A protein surface made largely of loops poses an awkward chemical problem: exposed backbone groups and charged side chains lie among small nonpolar patches, and a partner must compensate for the water it displaces from each. The site considered here, on a RES domain-containing protein from Eubacteriales, was of this kind. All structures and binding outcomes described below came from computation, not from experiment.

The target had the sequence: MIGTNEAYLYHGSPVKTQVLKPNQAVDTAFKEGCQLAVYATSNKNMAICFALGCIPDDENYERTMMPEYGDKMVFKNCHPNYGGKGYLYCLDKNKFVHAMGSQWVCYEEVIPEEVIEINVDDYLDLCIIERE

The starting design, a 92-residue minibinder, had the sequence: MEVEKVSEKKEKRKVRFRLKVPENLAGLSASASGQSFLYETKSGKRAKLTVDPIQRDDGIYAYAKIAFEETDVSDEEVNEVLQQFIDYLLGR

Co-folded model of the target and the binder:
Amino acid sequence: MIGTNEAYLYHGSPVKTQVLKPNQAVDTAFKEGCQLAVYATSNKNMAICFALGCIPDDENYERTMMPEYGDKMVFKNCHPNYGGKGYLYCLDKNKFVHAMGSQWVCYEEVIPEEVIEINVDDYLDLCIIERE
Amino acid sequence: MEVEKVSEKKEKRKVRFRLKVPENLAGLSASASGQSFLYETKSGKRAKLTVDPIQRDDGIYAYAKIAFEETDVSDEEVNEVLQQFIDYLLGR
């Protein structure tokens, strides 16, 4: 399966690294949702959205994905890192365990199979900017 | 670790910080993009910390937004949450 998109999961970030390290994100479902893990998605466009960055315009900023807009990111009182770079990490799916929907987890450090540098300005069609 | 307060609402329910993150934490910063963390103060107040890292020419920065469920939150209570996040980043 080497070299095919079916072999990859994706993680997007504005930060360049050689190794992705587990983090202890907290699940908003109020249960024992603390997983020390690297999170990845089968949804490439979702991962790209997270690679665009978030620069606050106001302390009431929010960045969120809404199902009615498809695989797009809504920026309320914030904006992507215009003119900047982002990184799409292509990860070996065999190292991950499926969690829910398009979300996969790996409980140890992950060395990407491939890292794609993207220009944020090339993906603004994935962004919905809400002023006010 | 360098910390700069970026903004604060007058109600003191939401506070935003920008932290300069050491380069040896790039892997943790990259994996934490857009993630949230839940913290509790000694007084029992609850806060959600959302982190949005960014790569700049002079290093890695992280915007940390701290939002409390309560409205009467002191500066000391905000610093308790921030310190818990800093301790997490430093592995303490």

Each step was made on, and compared with, the current lead, meaning the best design up to that point.

The first step introduced Tyr63Arg into strand 5 of the binder, and predicted binding was weaker. Arginine still lay against target Pro56, but binder Ile54 lost contact with target Ile55, and binder Lys65 stopped packing against target Tyr61. A flexible, charged side chain probably suited this nonpolar patch less well than a ring. The starting design remained the current lead.

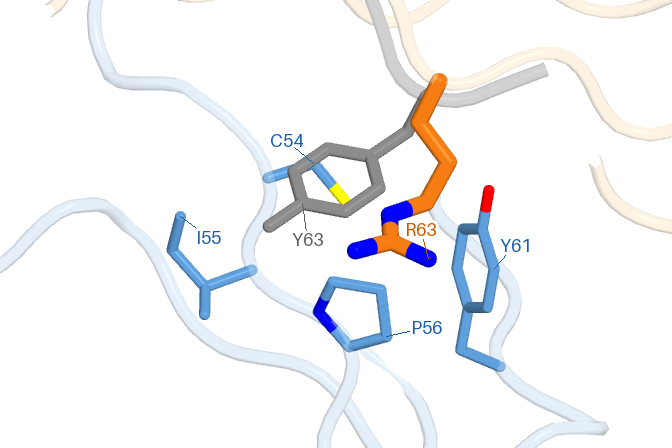
Tyr63Arg, with the old side chain in gray, the new one in orange, and target Cys54, Ile55, Pro56 and Tyr61 in blue. The close-ups each come from a single predicted structure, whose polar contacts are dashed; only those that persist from model to model count as bonds in the text.

Ser29Ile, in binder helix 1, outperformed the starting design in silico. Both side chains touched target Val15, but isoleucine offered a larger hydrocarbon surface, plausibly a better match for valine. Nearby, binder Ser33 gained a hydrogen bond to target Ser13, while binder Pro53 left Val15. This variant became the current lead.

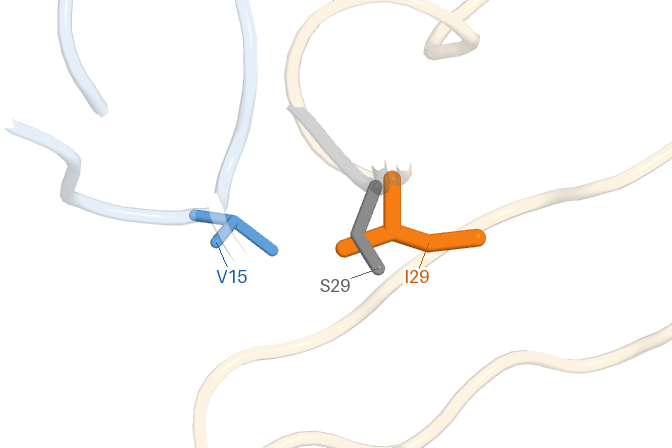
Ser29Ile beside target Val15.

The next step combined Glu8Ser in a loop, Gly27Ala in helix 1 and Asp52Asn in strand 4, and predicted binding was essentially unchanged. The alanine met target Val19 and Lys21 but gave up glycine's backbone hydrogen bond to target Thr17. The asparagine replaced a salt bridge to target Arg63 with a hydrogen bond, and the serine only grazed target Glu59. Gains and losses may have cancelled, and none of the substitutions was kept.

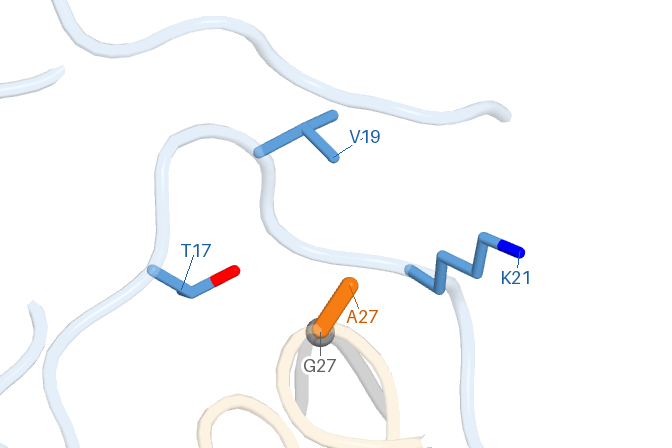
Gly27Ala with target Thr17, Val19 and Lys21.

With Leu28Asp in helix 1 and Gln35Trp and Leu38Tyr in strand 3, the modelled interface deteriorated. The aspartate shifted its contact from target Asn23 to Lys21, and the tryptophan spread across target Ala25, Val26 and Tyr39. However, Val26 lost both its packing with binder position 38 and its backbone hydrogen bond with binder Ser36. The bulkier rings may have disturbed this backbone pairing, though no single substitution could be blamed. The set was discarded.

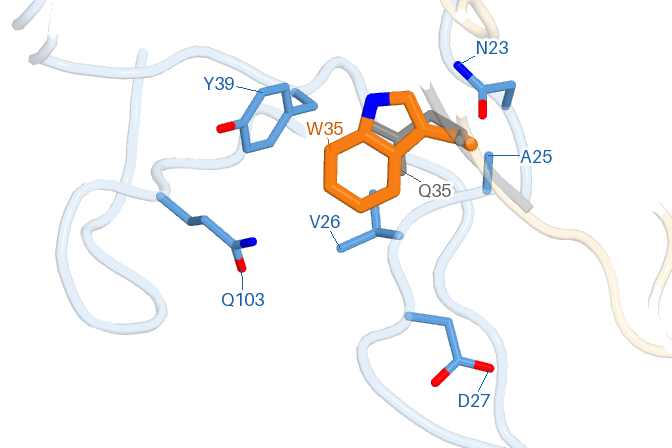
Gln35Trp among target residues including Ala25, Val26 and Tyr39.

Arg16Leu, in strand 2, was predicted to stabilize the complex. Arginine had rested on target Pro56 and Tyr61, whereas leucine lay against Pro56, Asp58 and Glu59. Binder Lys14 also reached Glu59, and binder Asp52 reached Tyr61. Because removing a positive charge beside an acidic loop might have been expected to hurt, compact packing seemed to matter more here than charge. The substitution was carried forward.

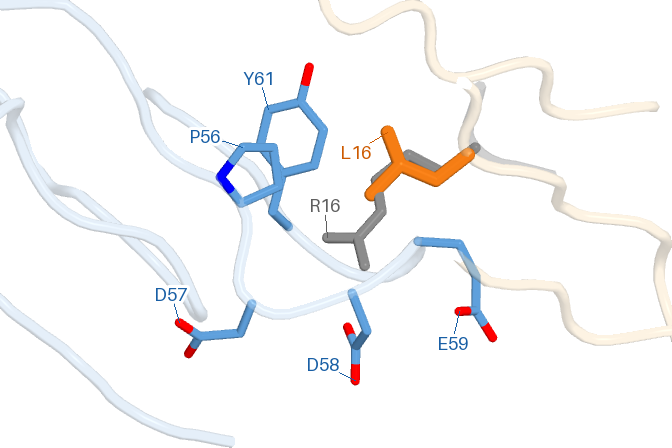
Arg16Leu beside target Pro56, Asp57, Asp58, Glu59 and Tyr61.

The loop substitution Ser7Lys left predicted binding about the same. Serine had hydrogen-bonded to the backbone and side chain of target Glu59, while lysine made no lasting contact. Those bonds were perhaps worth little in competition with water. Serine was retained.

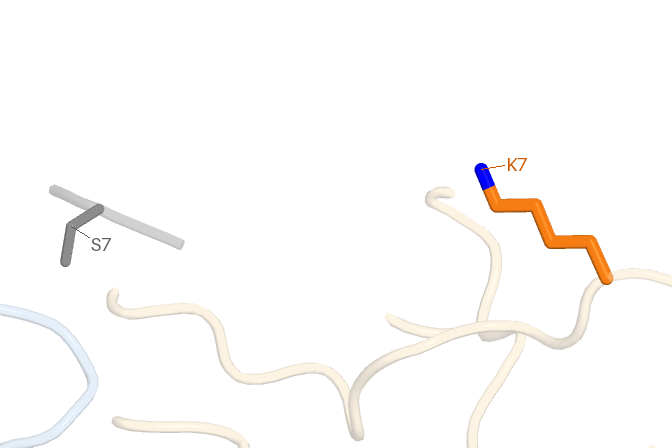
Ser7Lys, with the old binder superimposed on the new pose.

Thr50Gln, in strand 4, performed much like the current lead in silico. Threonine had scarcely reached target Tyr61, whereas the longer glutamine hydrogen-bonded to it and touched target Arg63. Binder Lys14, however, lost its hydrogen bond to target Asn60, possibly offsetting the gain. The substitution was not adopted.

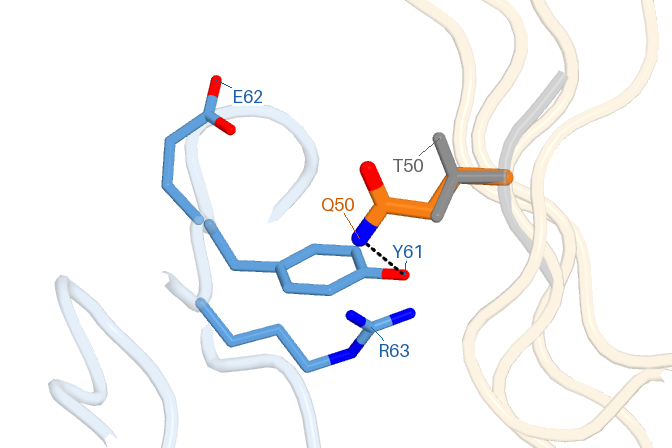
Thr50Gln with target Tyr61, Glu62 and Arg63.

Leu38Val, in strand 3, had no appreciable effect on predicted binding. Valine preserved the contact with target Val26, suggesting that a smaller aliphatic group sufficed. The current lead kept leucine.

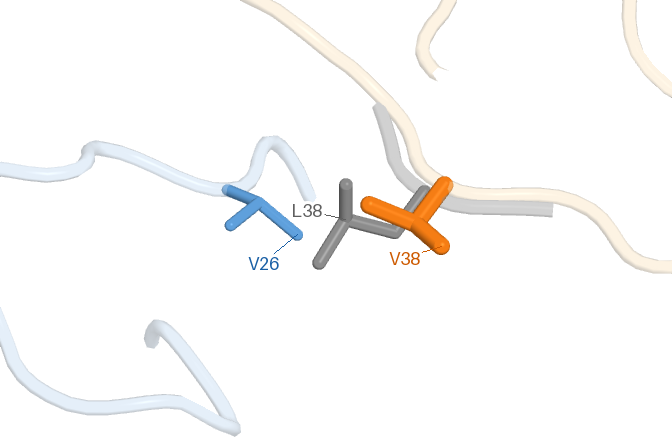
Leu38Val next to target Val26.

Together, Glu8Lys in the loop, Tyr63Phe in strand 5 and Tyr88Phe in helix 2 were predicted to improve binding. Where glutamate had only brushed target Glu59, lysine bonded to it through its own backbone and packed against target Asp58, bringing a complementary charge to the acidic loop. Binder Phe63 stayed on target Pro56. Binder Phe88, lacking a hydroxyl, gave up a hydrogen bond to the backbone of target Gln24 and settled against target Asn23. The contributions could not be separated, and all three substitutions entered the current lead.

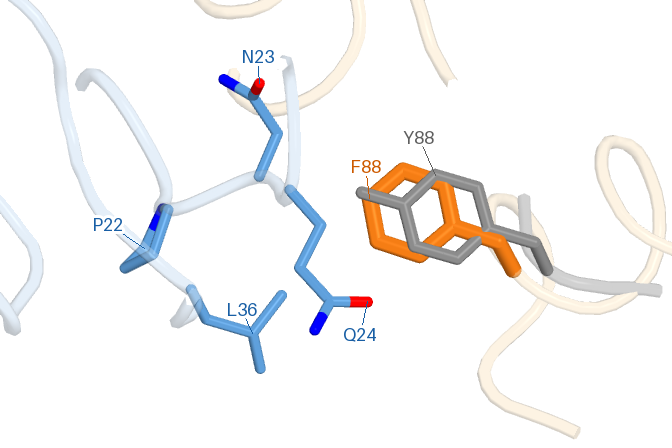
Tyr88Phe with target Pro22, Asn23, Gln24 and Leu36.

Leu16Tyr, in strand 2, underperformed in silico. Tyrosine kept leucine's partners and added target Tyr61, but binder Lys8 and Lys9 lost their backbone hydrogen bonds to target Glu59, and Lys8 left target Asp58. The larger ring may have crowded the adjoining loops apart. Leucine stayed.

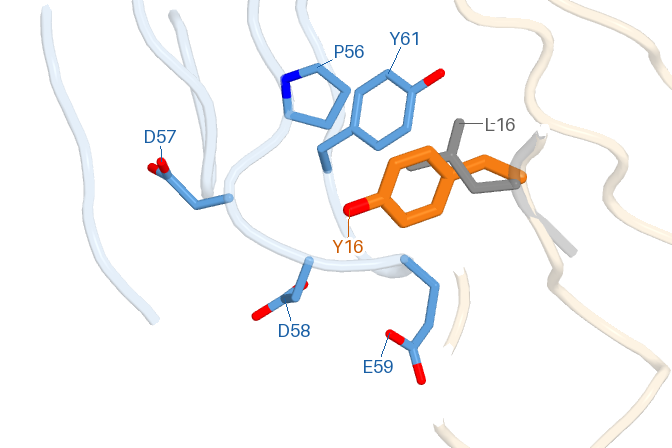
Leu16Tyr beside target Pro56, Asp57, Asp58, Glu59 and Tyr61.

At the same position, Leu16Gly was predicted to impair binding. Glycine retained only a marginal contact with target Glu59, and the same contacts of binder Lys8 and Lys9 disappeared. Taken with the arginine and tyrosine variants, this pointed to a preference for a medium-sized aliphatic side chain. Leucine was again retained.

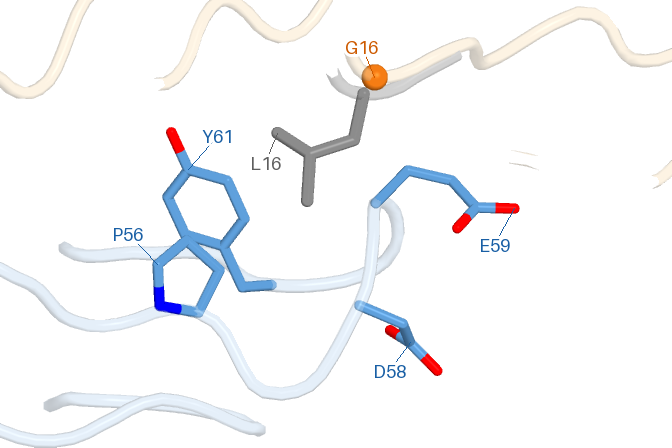
Leu16Gly with target Pro56, Asp58, Glu59 and Tyr61.

After Gly34Gln in strand 3, the modelled interface was neither better nor worse. Glutamine reached target His11 and Phe50 and hydrogen-bonded to the backbone of target Gly12. In what looked like an even exchange, glycine's backbone bond to target Arg63 was lost, and binder Ser33 parted from target Ser13. The current lead was unchanged.

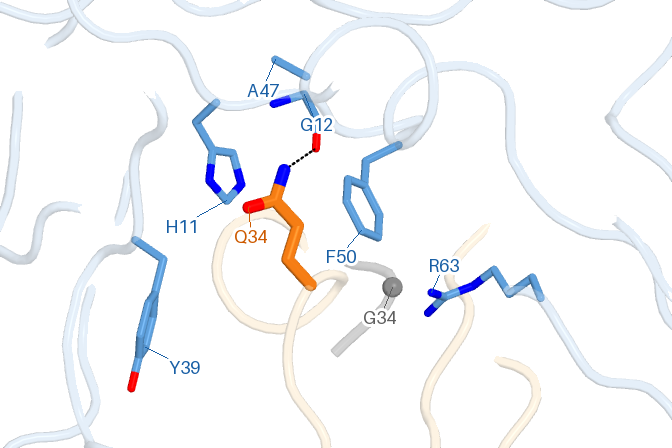
Gly34Gln among target residues including His11, Gly12, Phe50 and Arg63.

Gly27Tyr and Ser31Asn in helix 1, made with Lys48Glu in strand 4, were predicted to destabilize the complex. The tyrosine lay on target Val19 and Lys21 but lacked glycine's backbone bonds to target Thr17 and Lys21. The asparagine bonded to the target backbone at Lys21 and Ala37 but lost serine's bonds to target Asn23. The glutamate hardly touched the target. Disrupted hydrogen bonding along the helix was a likely cause, although no substitution was isolated, and none was kept.

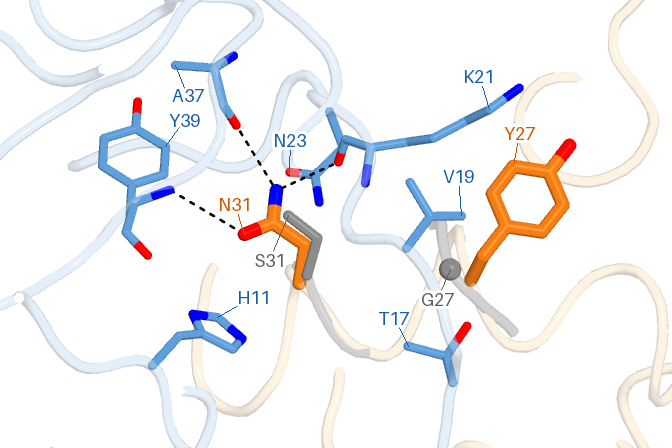
Ser31Asn and Gly27Tyr with target residues including Thr17, Val19, Lys21, Asn23 and Ala37.

When Ala30Lys in helix 1 was combined with Lys48Ile and Ile54Trp in strand 4, predicted binding was far weaker. Binder position 30 lost its backbone bond to target His11, binder Gly27 lost its bonds to target Thr17 and Lys21, and binder Ile29 left target Val15. The tryptophan maintained contact with target Ile55, and binder position 48 still had no steady partner. A long lysine might have prised the helix away, but the other substitutions could also have contributed. The variant was set aside.

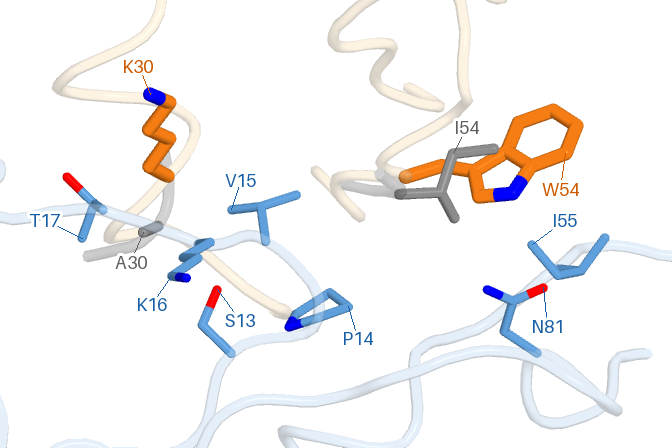
Ala30Lys and Ile54Trp with target residues including Ser13, Val15, Thr17 and Ile55.

A variant carrying Leu16Gly, Lys48Gly and Lys65Leu, in strands 2, 4 and 5, underperformed the current lead in silico. Neither glycine held a target contact, and binder Leu65 still touched target Tyr61 but could not reproduce lysine's hydrogen bond to its backbone. Since Leu16Gly alone had been unfavorable, the effects of the other two remained uncertain. None was carried forward.

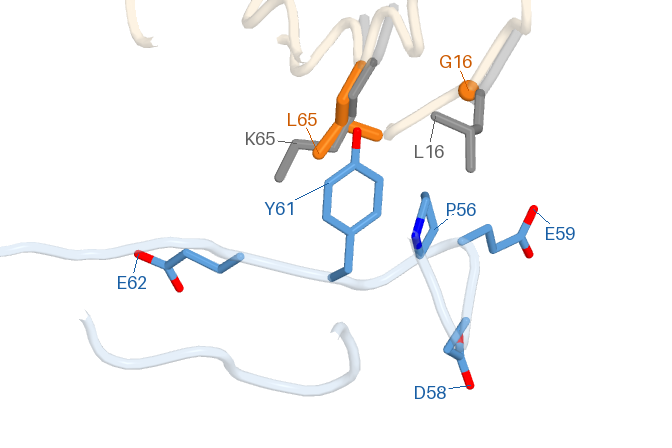
Lys65Leu and Leu16Gly with target Pro56, Asp58, Glu59, Tyr61 and Glu62.

The loop substitutions Lys9Asp and Ser33Asn, together with Phe63Tyr in strand 5, left predicted binding roughly level. The asparagine hydrogen-bonded to target Arg63 and the backbone of target Gly12 and Phe50, the aspartate kept a backbone bond to target Glu59, and the tyrosine stayed on target Pro56. Binder Ser7 engaged the acidic loop as binder Lys8 withdrew. Either ring thus seemed acceptable at binder position 63, at least in this combination. The current lead stood.

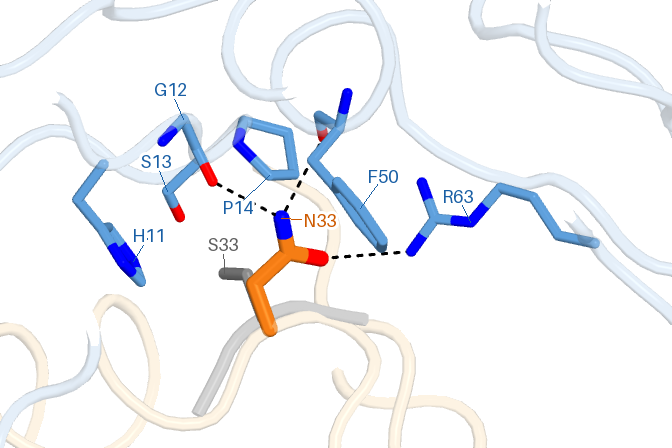
Ser33Asn among target residues including Gly12, Ser13, Pro14, Phe50 and Arg63.

Ser31Thr, in helix 1, roughly matched the current lead in silico. Threonine preserved the hydroxyl's bonds to target Asn23 and the backbone of target Lys21 and added contact with target His11, while binder Ser33 lost target Ser13. A small hydroxyl-bearing residue appeared to be sufficient, and serine was kept.

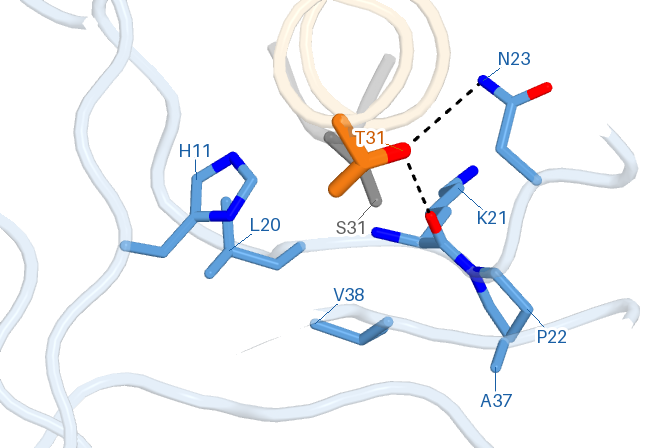
Ser31Thr with target residues including His11, Leu20, Lys21 and Asn23.

Phe63Arg, in strand 5, was predicted to impair binding severely. Phenylalanine had covered target Pro56, but the variant could not be placed reliably on the target, so its contacts offered no explanation. The result agreed in direction with Tyr63Arg and suggested that the proline was better served by an aromatic face than by a charged group. The substitution was rejected.

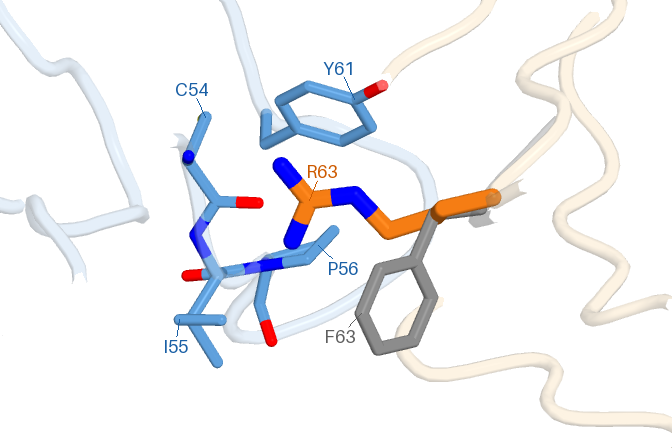
Phe63Arg, with the variant superimposed on the earlier design's pose, beside target Cys54, Ile55, Pro56 and Tyr61.

The best design overall carried Glu8Lys, Arg16Leu, Ser29Ile, Tyr63Phe and Tyr88Phe. Its interface was modelled with confidence, and its predicted binding was far stronger than that of the starting design.

Its sequence was: MEVEKVSKKKEKRKVLFRLKVPENLAGLIASASGQSFLYETKSGKRAKLTVDPIQRDDGIYAFAKIAFEETDVSDEEVNEVLQQFIDFLLGR

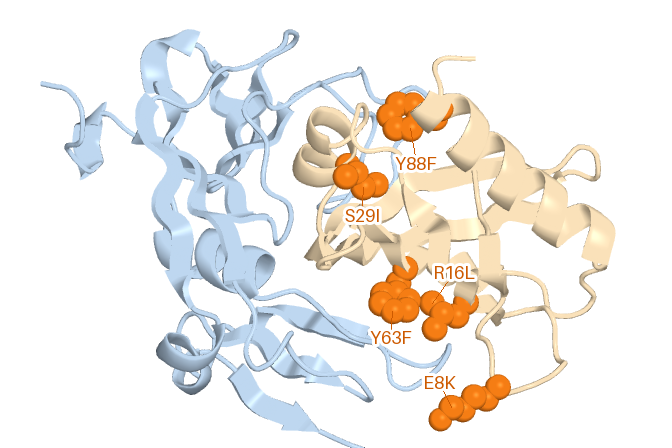
The final complex, with the target in pale blue, the binder in pale orange and side chains that differ from the start as orange spheres.

Taken together, the predictions favored a binder that held two regions of the target. Against the stretch from target His11 to Val26, they favored a closely seated helix 1, with small residues at binder positions 27 and 30 to allow backbone hydrogen bonds, a small hydroxyl-bearing residue at 31, and isoleucine at 29 against target Val15. The better designs also kept binder Ser36 paired with the backbone of target Val26, with an aliphatic residue at binder position 38. Against the stretch from target Cys54 to Arg63, the predictions favored leucine at binder position 16 and an aromatic ring at 63, both on target Pro56. Binder Lys8 and Phe88 were supported only as part of a combination.

The clearest choices to avoid were arginine at binder position 63 and glycine, tyrosine or arginine at 16. Bulky residues at binder positions 27, 30, 35 and 38 were also suspect, although they were tested only alongside other substitutions. Extra polar contacts from binder positions 33, 34 and 50 brought no predicted gain, apparently because they came at the expense of existing ones.